A nanobody against a bacterial DUF1830 protein

The target is a bacterial protein containing a DUF1830 domain, and the binder is a nanobody of 119 residues.

Target sequence: MISSFELWLETEEYETDLDVTDPCDNFCSIAVTLADGRRYAMNVWTFNFLPLARYDDNYDIREGQEPAKYVLPPDLFVERLDRATLETVIVDLLAKNLMNPNWLCQPD

Starting nanobody: QVKLQESGGGLVQPGGSLRLSCASSVPVSSLNFAGWYRQAPGKQRELVAGIMRFNRKAYADSVKGRFTISRDDAKNTVFLQMNSLTTEDTAVYYCNAHYFEGYEFGYYWGQGTQVTVSS

Modelled complex:
């Protein structure tokens, strides 16, 4: 039985032709709405974005810029930030009961 | 609710410079996206420059190398430095922000500021 949910991706709200949007080295907020109305919100990074997150301008790792000594992590890491990958990940999280309760949005 | 106020537009000669400012009612560091769109008479609104989380920046091809977007958290303001202006840059410039907080994602626009490049 296929799980039913609606997936919202922040990156789909921008112009897709921006030079800085590589699905393999990116970050995005997402929201997942289940059929019963529960809505989860989470910050997602690709694994490849993590080393870039240590720099103030991750498109210009300039001579002399020191990387940050720490970064605060996202809620979830994925291989790619595209709809197909995220849908597969969400199906797996739901199937394994791994949706974190702390990601739940409060209804009004 | 996010409120945005543009300033810095005006009349300038070709080759000149202007600096646009966008003051935000919420910390600019908390915005998912802040950027500038422009619309010339009879044309569609187009993205000019944007700054995202982690200081990730993007520019339209027509302005690369001439325009610089930046963010000043202390002043709670996003800036667009426009250099080497041409008459083709004449437009109303709009500040835009995306803000995702808890339950909803919002889009917010300023009222626009006119930039006129004329001899």
């Amino acid at each position: 039985m296929i799980s039913s949910f609606e997936l919202w991706l922040e990156t789909e709200e921008y112009e897709t032709d921006l030079d800085v949007t590589d699905p393999c080295d990116n970050f995005c907020s997402i929201a997942v709405t289940l059929a019963d109305g529960r809505r989860y919100a989470m910050n997602v990074w690709t694994f490849n974005f993590l080393p870039l997150a240590r720099y103030d301008d991750n498109y210009d790792i300039r001579e002399g810029q020191e990387p940050a000594k720490y970064v605060l992590p996202p809620d979830l890491f994925v291989e790619r930030l595209d709809r197909a990958t995220l849908e597969t990940v969400i199906v797996d999280l739901l199937a394994k009961n791994l949706m974190n309760p702390n990601w739940l949005c409060q209804p009004d | 609710q996010v409120k945005l106020q543009e300033s810095g537009g005006g009349l300038v000669q070709p080759g000149g410079s202007l600096r646009l400012s966008c003051a935000s009612s919420v910390p600019v560091s908390s915005l998912n996206f802040a950027g500038w769109y422009r619309q010339a008479p009879g044309k569609q609104r187009e993205l000019v420059a944007g700054i995202m989380r982690f200081n990730r920046k993007a520019y339209a091809d027509s302005v690369k190398g001439r325009f610089t977007i930046s963010r000043d958290d202390a002043k709670n303001t996003v800036f667009l430095q426009m250099n080497s202006l041409t008459t083709e840059d004449t437009a109303v410039y709009y500040c835009n922000a995306h803000y995702f907080e808890g339950y909803e994602f919002g889009y917010y626009w300023g009222q626009g500021t006119q930039v006129t490049v004329s001899s």

The site on the target takes in an acidic, partly helical stretch from E10 to L18, strands bearing W8, F27, S29, R39 and W45, a helix bearing F49, and several loops, including the tail from C105 to D108. Both chains are numbered sequentially, without an antibody numbering scheme. All structures and changes in binding are computed, and none has been checked by measurement. Each step edits the working design, the best so far, and is compared with it.

The first step is N to F at position 32, in CDR1, where the asparagine hydrogen-bonds to target E10 and rests against it. The variant is predicted to bind much worse, and no reliable complex emerges. A bulky ring with no hydrogen-bond donor is probably a poor neighbor for a carboxylate.

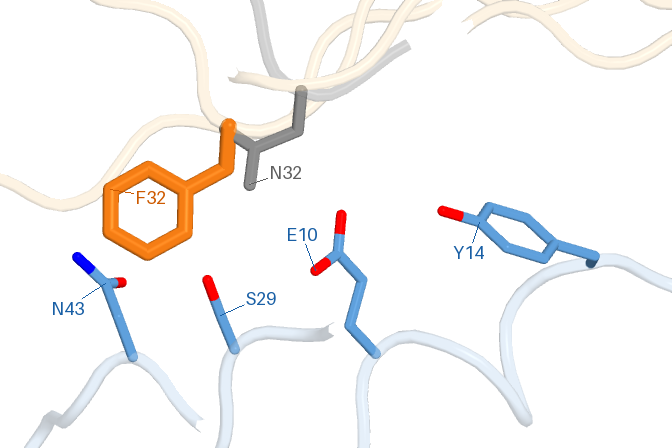
N to F at position 32 near target E10 and Y14, with the old side chain gray, the new one orange and target residues blue. The close-ups each come from a single predicted structure, whose polar contacts are dashed; the text goes by what most predictions agree on, which may be fewer bonds.

Step 2 combines N to D at position 32 with R to P at position 53, in CDR2. Both old residues engage target E10, the arginine through a salt bridge; it also touches target F27 and hydrogen-bonds to S29 and N43. The pair is expected to reduce affinity, and the binding mode becomes uncertain. Adding a negative charge beside E10 while removing a positive one may be the cause.

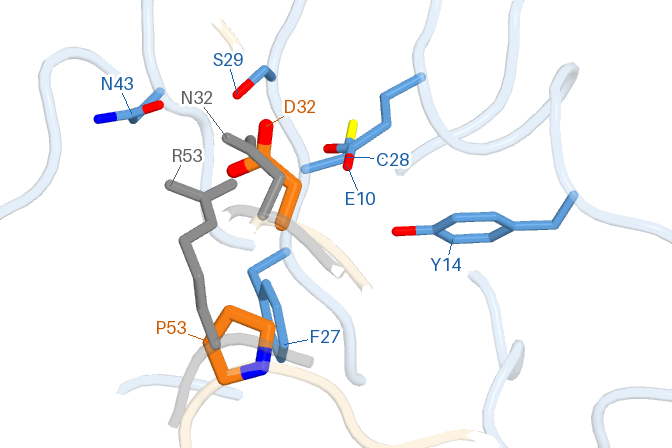
N to D at position 32 and R to P at position 53, near target E10, F27 and S29.

Step 3 makes N to I at position 32, F to L at position 33 and F to Q at position 100, in CDR3. The old residues touch target E10, Y14 and A41, respectively. The result is far inferior by the score, with no dependable placement. Losing a polar partner and two rings together leaves the blame unassigned.

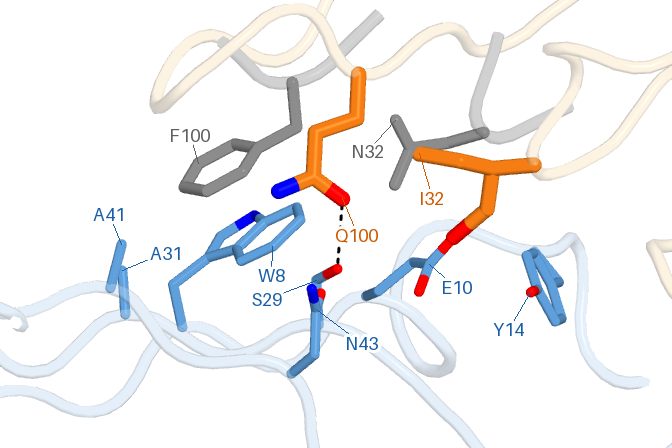
N to I at position 32 and F to Q at position 100, near target W8, E10 and A41.

Step 4 brings F to R at position 54, N to Q at position 55 and F to A at position 105. Binder F54 sits against target F27, W45 and F49, N55 bonds to the backbone of target D56, and F105 lies on target W8, E10 and E13. Predicted binding falls sharply, and the pose is unresolved. Pushing a charge into an aromatic cluster and stripping a ring from W8 could each be costly.

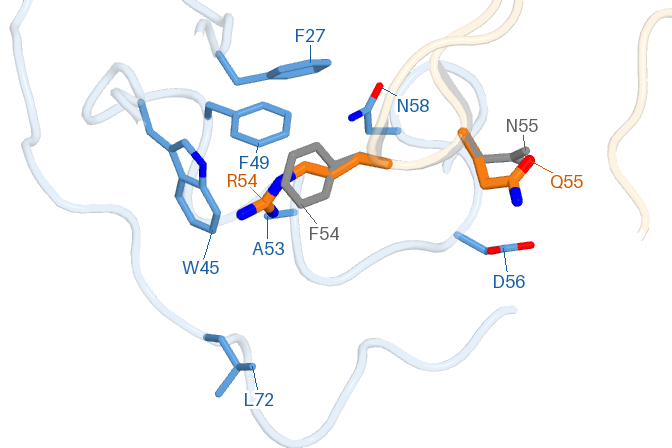
F to R at position 54 and N to Q at position 55, overlaid on the earlier pose near target F27, W45, F49 and D56.

Step 5 joins R to P at position 53, H to Q at position 98 and Y to R at position 103. Binder R53 pairs with target E10, H98 touches target Y14, and Y103 covers target R39, C105 and Q106, with a backbone hydrogen bond to R39. These edits are predicted to diminish binding greatly, leaving no trustworthy complex. The lost salt bridge may contribute, as may repulsion between the new arginine and target R39.

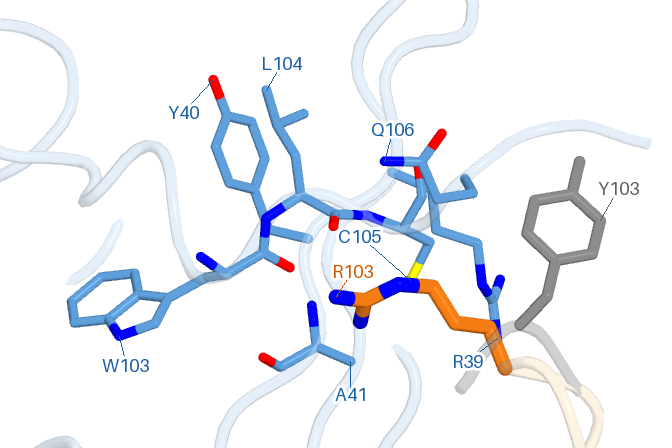
Y to R at position 103, overlaid on the earlier pose near target R39, C105 and Q106.

Step 6 is H to R at position 98, where the histidine in CDR3 touches only target Y14. This edit is expected to enhance affinity and enters the working design. Arginine keeps that contact and adds a salt bridge to target E15 and a hydrogen bond to the backbone of E13, while binder framework residue Y37 gains a bond to E15. A long, positively charged side chain evidently suits this acidic stretch.

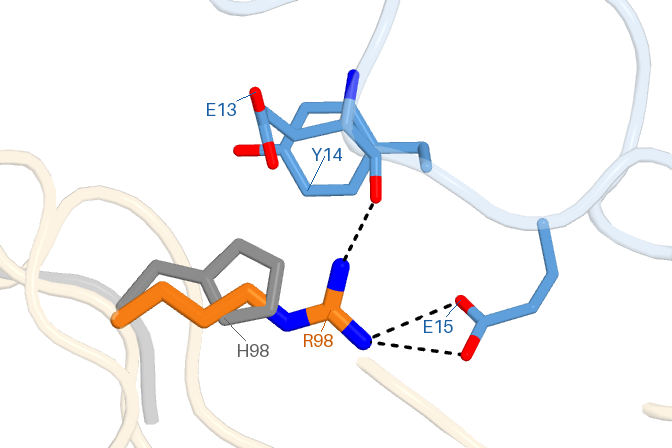
H to R at position 98 beside target E13, Y14 and E15.

Step 7 tries F to L at position 54, K to T at position 57 and F to L at position 100. Binder F54 occupies the aromatic cluster, K57 grazes target N58, and F100 now lies on target W8, S29 and A41. The variant is predicted to bind much worse and cannot be placed with confidence. Leucine preserves hydrophobicity, so ring size and flatness may matter at one or both phenylalanine sites.

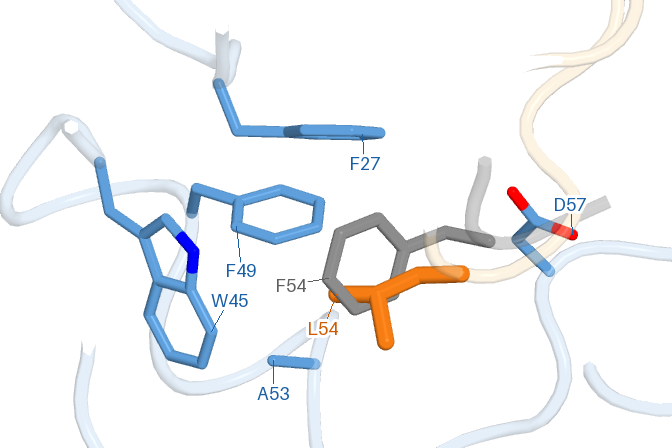
F to L at position 54 among target F27, W45 and F49.

Step 8 makes Y to F at position 59, F to H at position 100 and G to E at position 102. Binder Y59 has no lasting target contact, F100 rests on target W8, S29 and A41, and the G102 backbone bonds to target R39. By the score, the combination is far inferior. F59 meets target Y59, and H100 bonds to target S29 but leaves A41. E102 only brushes target R39, and binder R56 loses a bond to target N26. The new contacts apparently fail to repay those lost.

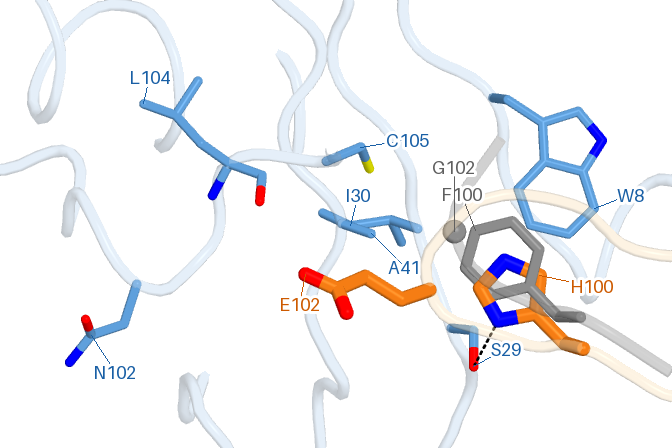
F to H at position 100 and G to E at position 102, near target W8, S29, A41 and C105.

Step 9 pairs G to P at position 102 with Y to I at position 103. Both old backbones bond to target R39, and the tyrosine spreads over target R39, C105, Q106 and P107. The edits are predicted to diminish binding. P102 touches target C105 and I103 keeps only C105 and Q106; both bonds to R39 disappear, which plausibly loosens CDR3.

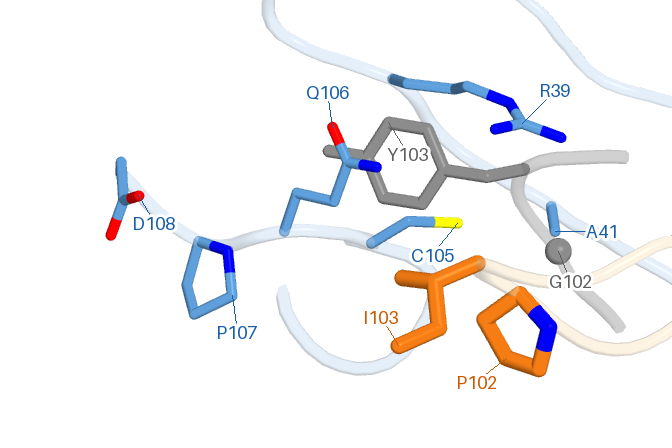
G to P at position 102 and Y to I at position 103, near target R39, C105 and Q106.

Step 10 sets A to G at position 58, where alanine touches target L18, alongside Y to I at position 103, where tyrosine covers target R39 and the tail. This variant is expected to reduce affinity. G58 scarcely reaches L18, and I103 holds only target C105 and P107. The isoleucine, shared with the previous step, may be too short to span this surface.

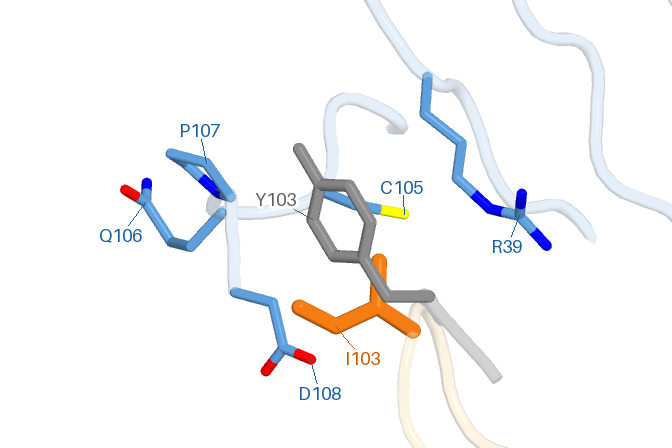
Y to I at position 103 near target R39 and C105 to D108.

Step 11 combines M to R at position 52, A to G at position 58 and G to P at position 102. The old residues meet target Y14, L18 and R39, respectively. The variant is superior by the score, and all three edits are carried forward. R52 forms a salt bridge with target E10, lies against Y14 and F27, and hydrogen-bonds to N26 and the F27 backbone. G58 has little contact. P102 keeps the backbone bond to target R39 and adds C105, though binder Y103 loses its own bond to R39. The arginine's network is an attractive explanation, but no variant isolates it.

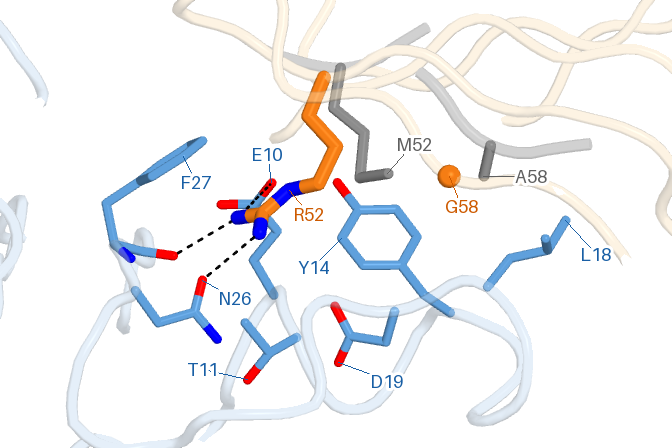
M to R at position 52 and A to G at position 58, near target E10, Y14, L18, N26 and F27.

Step 12 makes F to S at position 54 and Y to F at position 59. Binder F54 contacts target F27, W45, F49 and A53, while Y59 skims target D17 and L18. The pair is expected to reduce affinity steeply, and no convincing pose remains. Serine probably leaves the aromatic cluster unfilled, although F59 also appeared in an earlier large predicted loss.

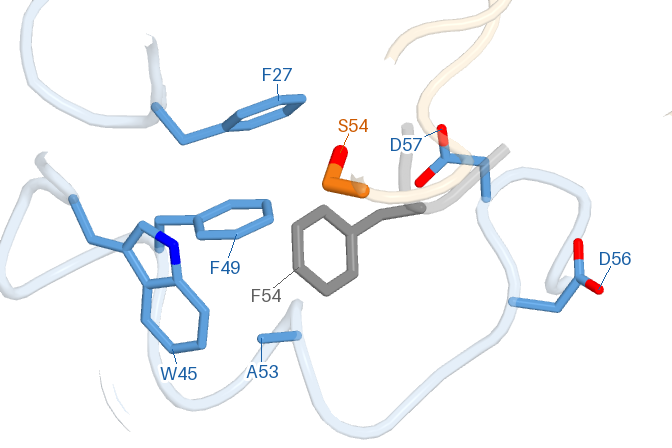
F to S at position 54 among target F27, W45, F49 and A53.

Step 13 introduces G to V at position 50, R to L at position 52 and P to L at position 102. Binder G50 barely reaches target L18, R52 holds its network around target E10, and P102 meets target R39 and C105. The design is predicted to bind worse. V50 settles on target L18 and L52 on Y14 and V20, but L102 finds no stable partner. Added nonpolar contact seems not to replace the lost salt bridge and hydrogen bonds.

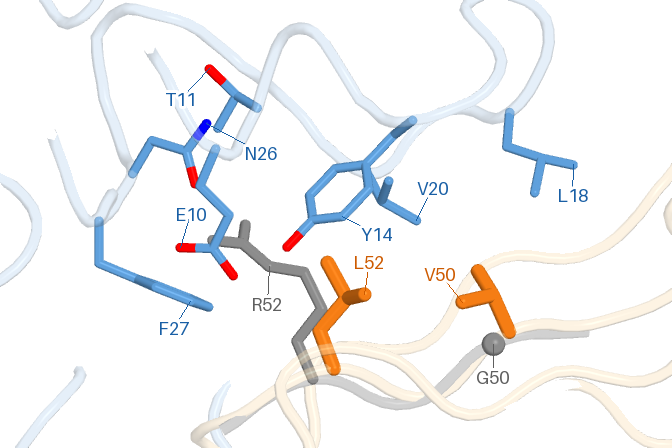
R to L at position 52 and G to V at position 50, near target E10, Y14, L18 and V20.

Step 14 comprises F to Y at position 33, R to H at position 52 and G to I at position 58. Binder F33 lies on target Y14, R52 links target E10, N26 and F27, and G58 grazes target L18. The variant is inferior by the score. Y33 and H52 touch only target Y14, and I58 adds little. Histidine, shorter and mostly neutral, probably cannot reproduce the arginine's links.

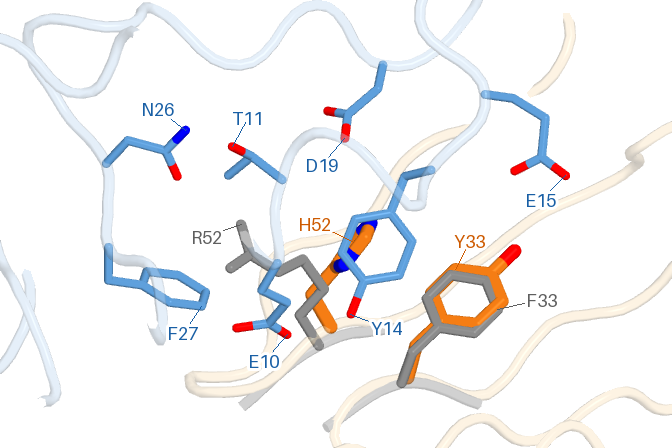
R to H at position 52 and F to Y at position 33, near target E10, Y14, N26 and F27.

Step 15 is N to H at position 55, where the asparagine now rests on target D57. Predicted binding is essentially unchanged, and the edit is not kept. Histidine only brushes target D57 and Y59, suggesting that this position contributes little.

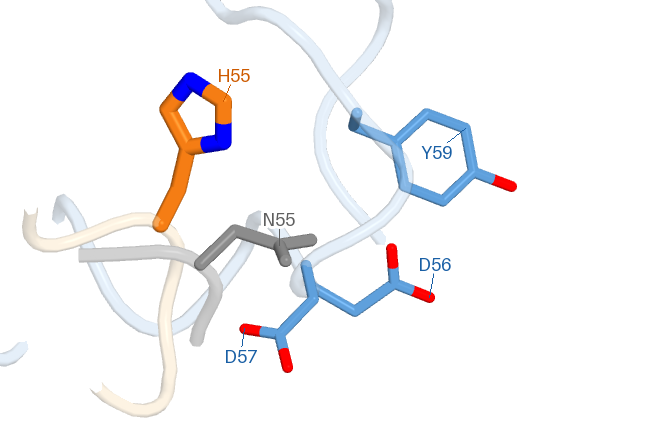
N to H at position 55 near target D56, D57 and Y59.

Step 16 is Y to R at position 107, where the CDR3 tyrosine hydrogen-bonds to target E13. The variant is about level by the score, so the working design stays. R107 just grazes target E15, while binder F33, F100 and F105 pick up packing contacts that may offset the lost bond.

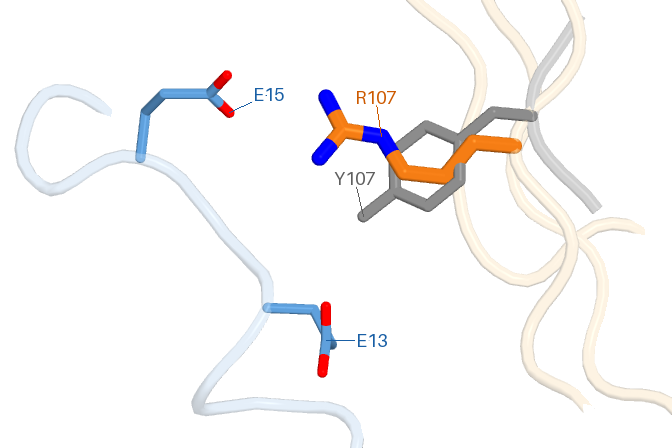
Y to R at position 107 near target E13 and E15.

Step 17 couples Y to G at position 59 with Y to R at position 107. The first tyrosine skims target D17 and L18, and the second bonds to target E13. Together the edits are predicted to boost binding, and both are kept. R107 now forms a salt bridge with E13 and a hydrogen bond to its backbone, while G59 hardly touches the target. Since the arginine alone was neutral, the glycine makes the difference in this setting, perhaps by letting the nanobody settle differently; its own contacts do not explain the gain.

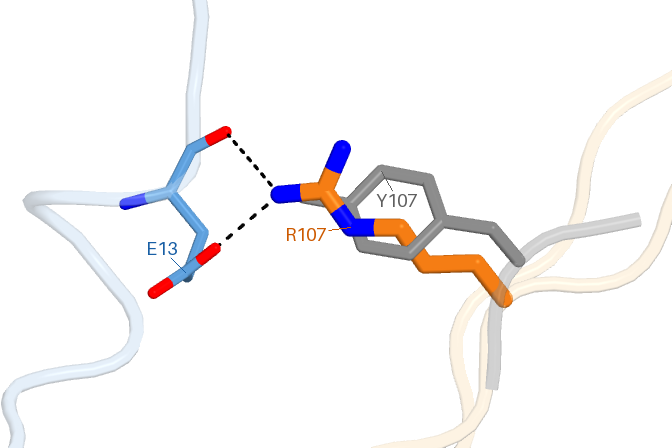
Y to R at position 107 beside target E13.

Step 18 makes E to T at position 101, Y to I at position 103 and R to W at position 107. Binder E101 has no regular partner, Y103 spans target R39 and C105 to D108, and R107 pairs with target E13. The edits are expected to reduce affinity. Neither T101 nor I103 holds on to the target, and W107 scarcely meets E13, so two attachment points are probably weakened at once.

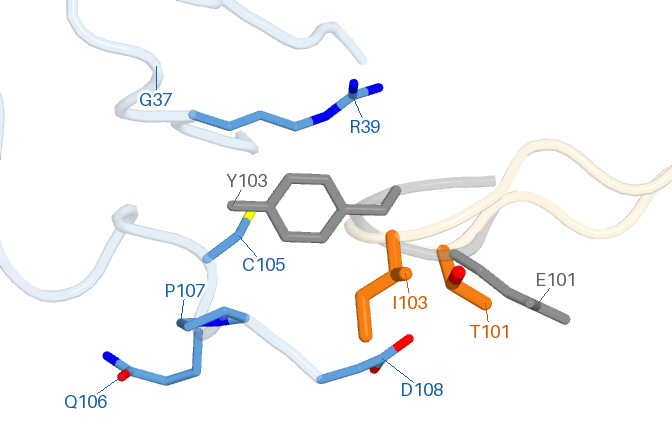
Y to I at position 103 and E to T at position 101, near target R39 and C105 to D108.

The best design overall comes from step 17 and carries R52, G58, G59, R98, P102 and R107. It is predicted to bind far better than the starting nanobody, with a confidently modelled interface.

Final nanobody: QVKLQESGGGLVQPGGSLRLSCASSVPVSSLNFAGWYRQAPGKQRELVAGIRRFNRKGGADSVKGRFTISRDDAKNTVFLQMNSLTTEDTAVYYCNARYFEPYEFGRYWGQGTQVTVSS

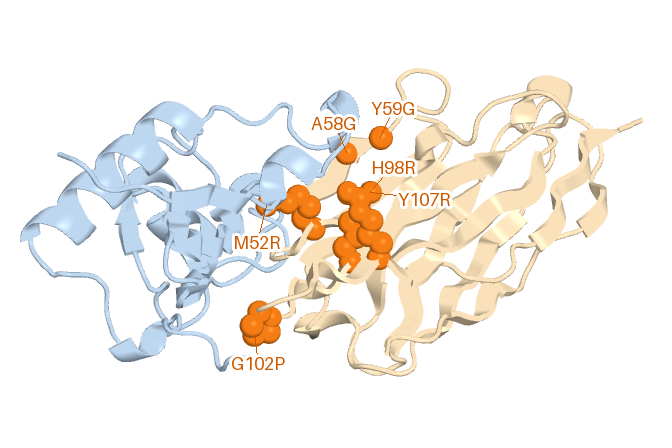
The final complex, with the target pale blue, the binder pale orange and side chains that differ from the start as orange spheres.

The predictions favor a binder that meets this target's acidic residues with long, positively charged side chains: R52 at target E10, R98 at E15 and R107 at E13, each also bonding to the target backbone. The evidence is cleanest for R98, while R107 helps only in company with G59. Binder R56, never edited, adds a salt bridge to target D25, and framework residues Y37 and L47 support the contact with target E15.

They also favor aromatic rings on the remaining surfaces: F54 against target F27, W45 and F49, F100 and F105 at W8, F33 at Y14, and Y103 across R39 and the tail. Binder position 32 appears to suit a small, neutral, polar residue beside target E10, and position 102 a backbone that can bond to target R39. Glycine is accommodated at positions 58 and 59, and position 55 tolerates histidine.

The changes to avoid, by these predictions, are a bulky or acidic residue at position 32, loss of the arginine at 52, and replacement of the rings at 54, 100 and 103 with smaller or more polar side chains. Most of these were tested only in combination, so their individual costs remain inferences.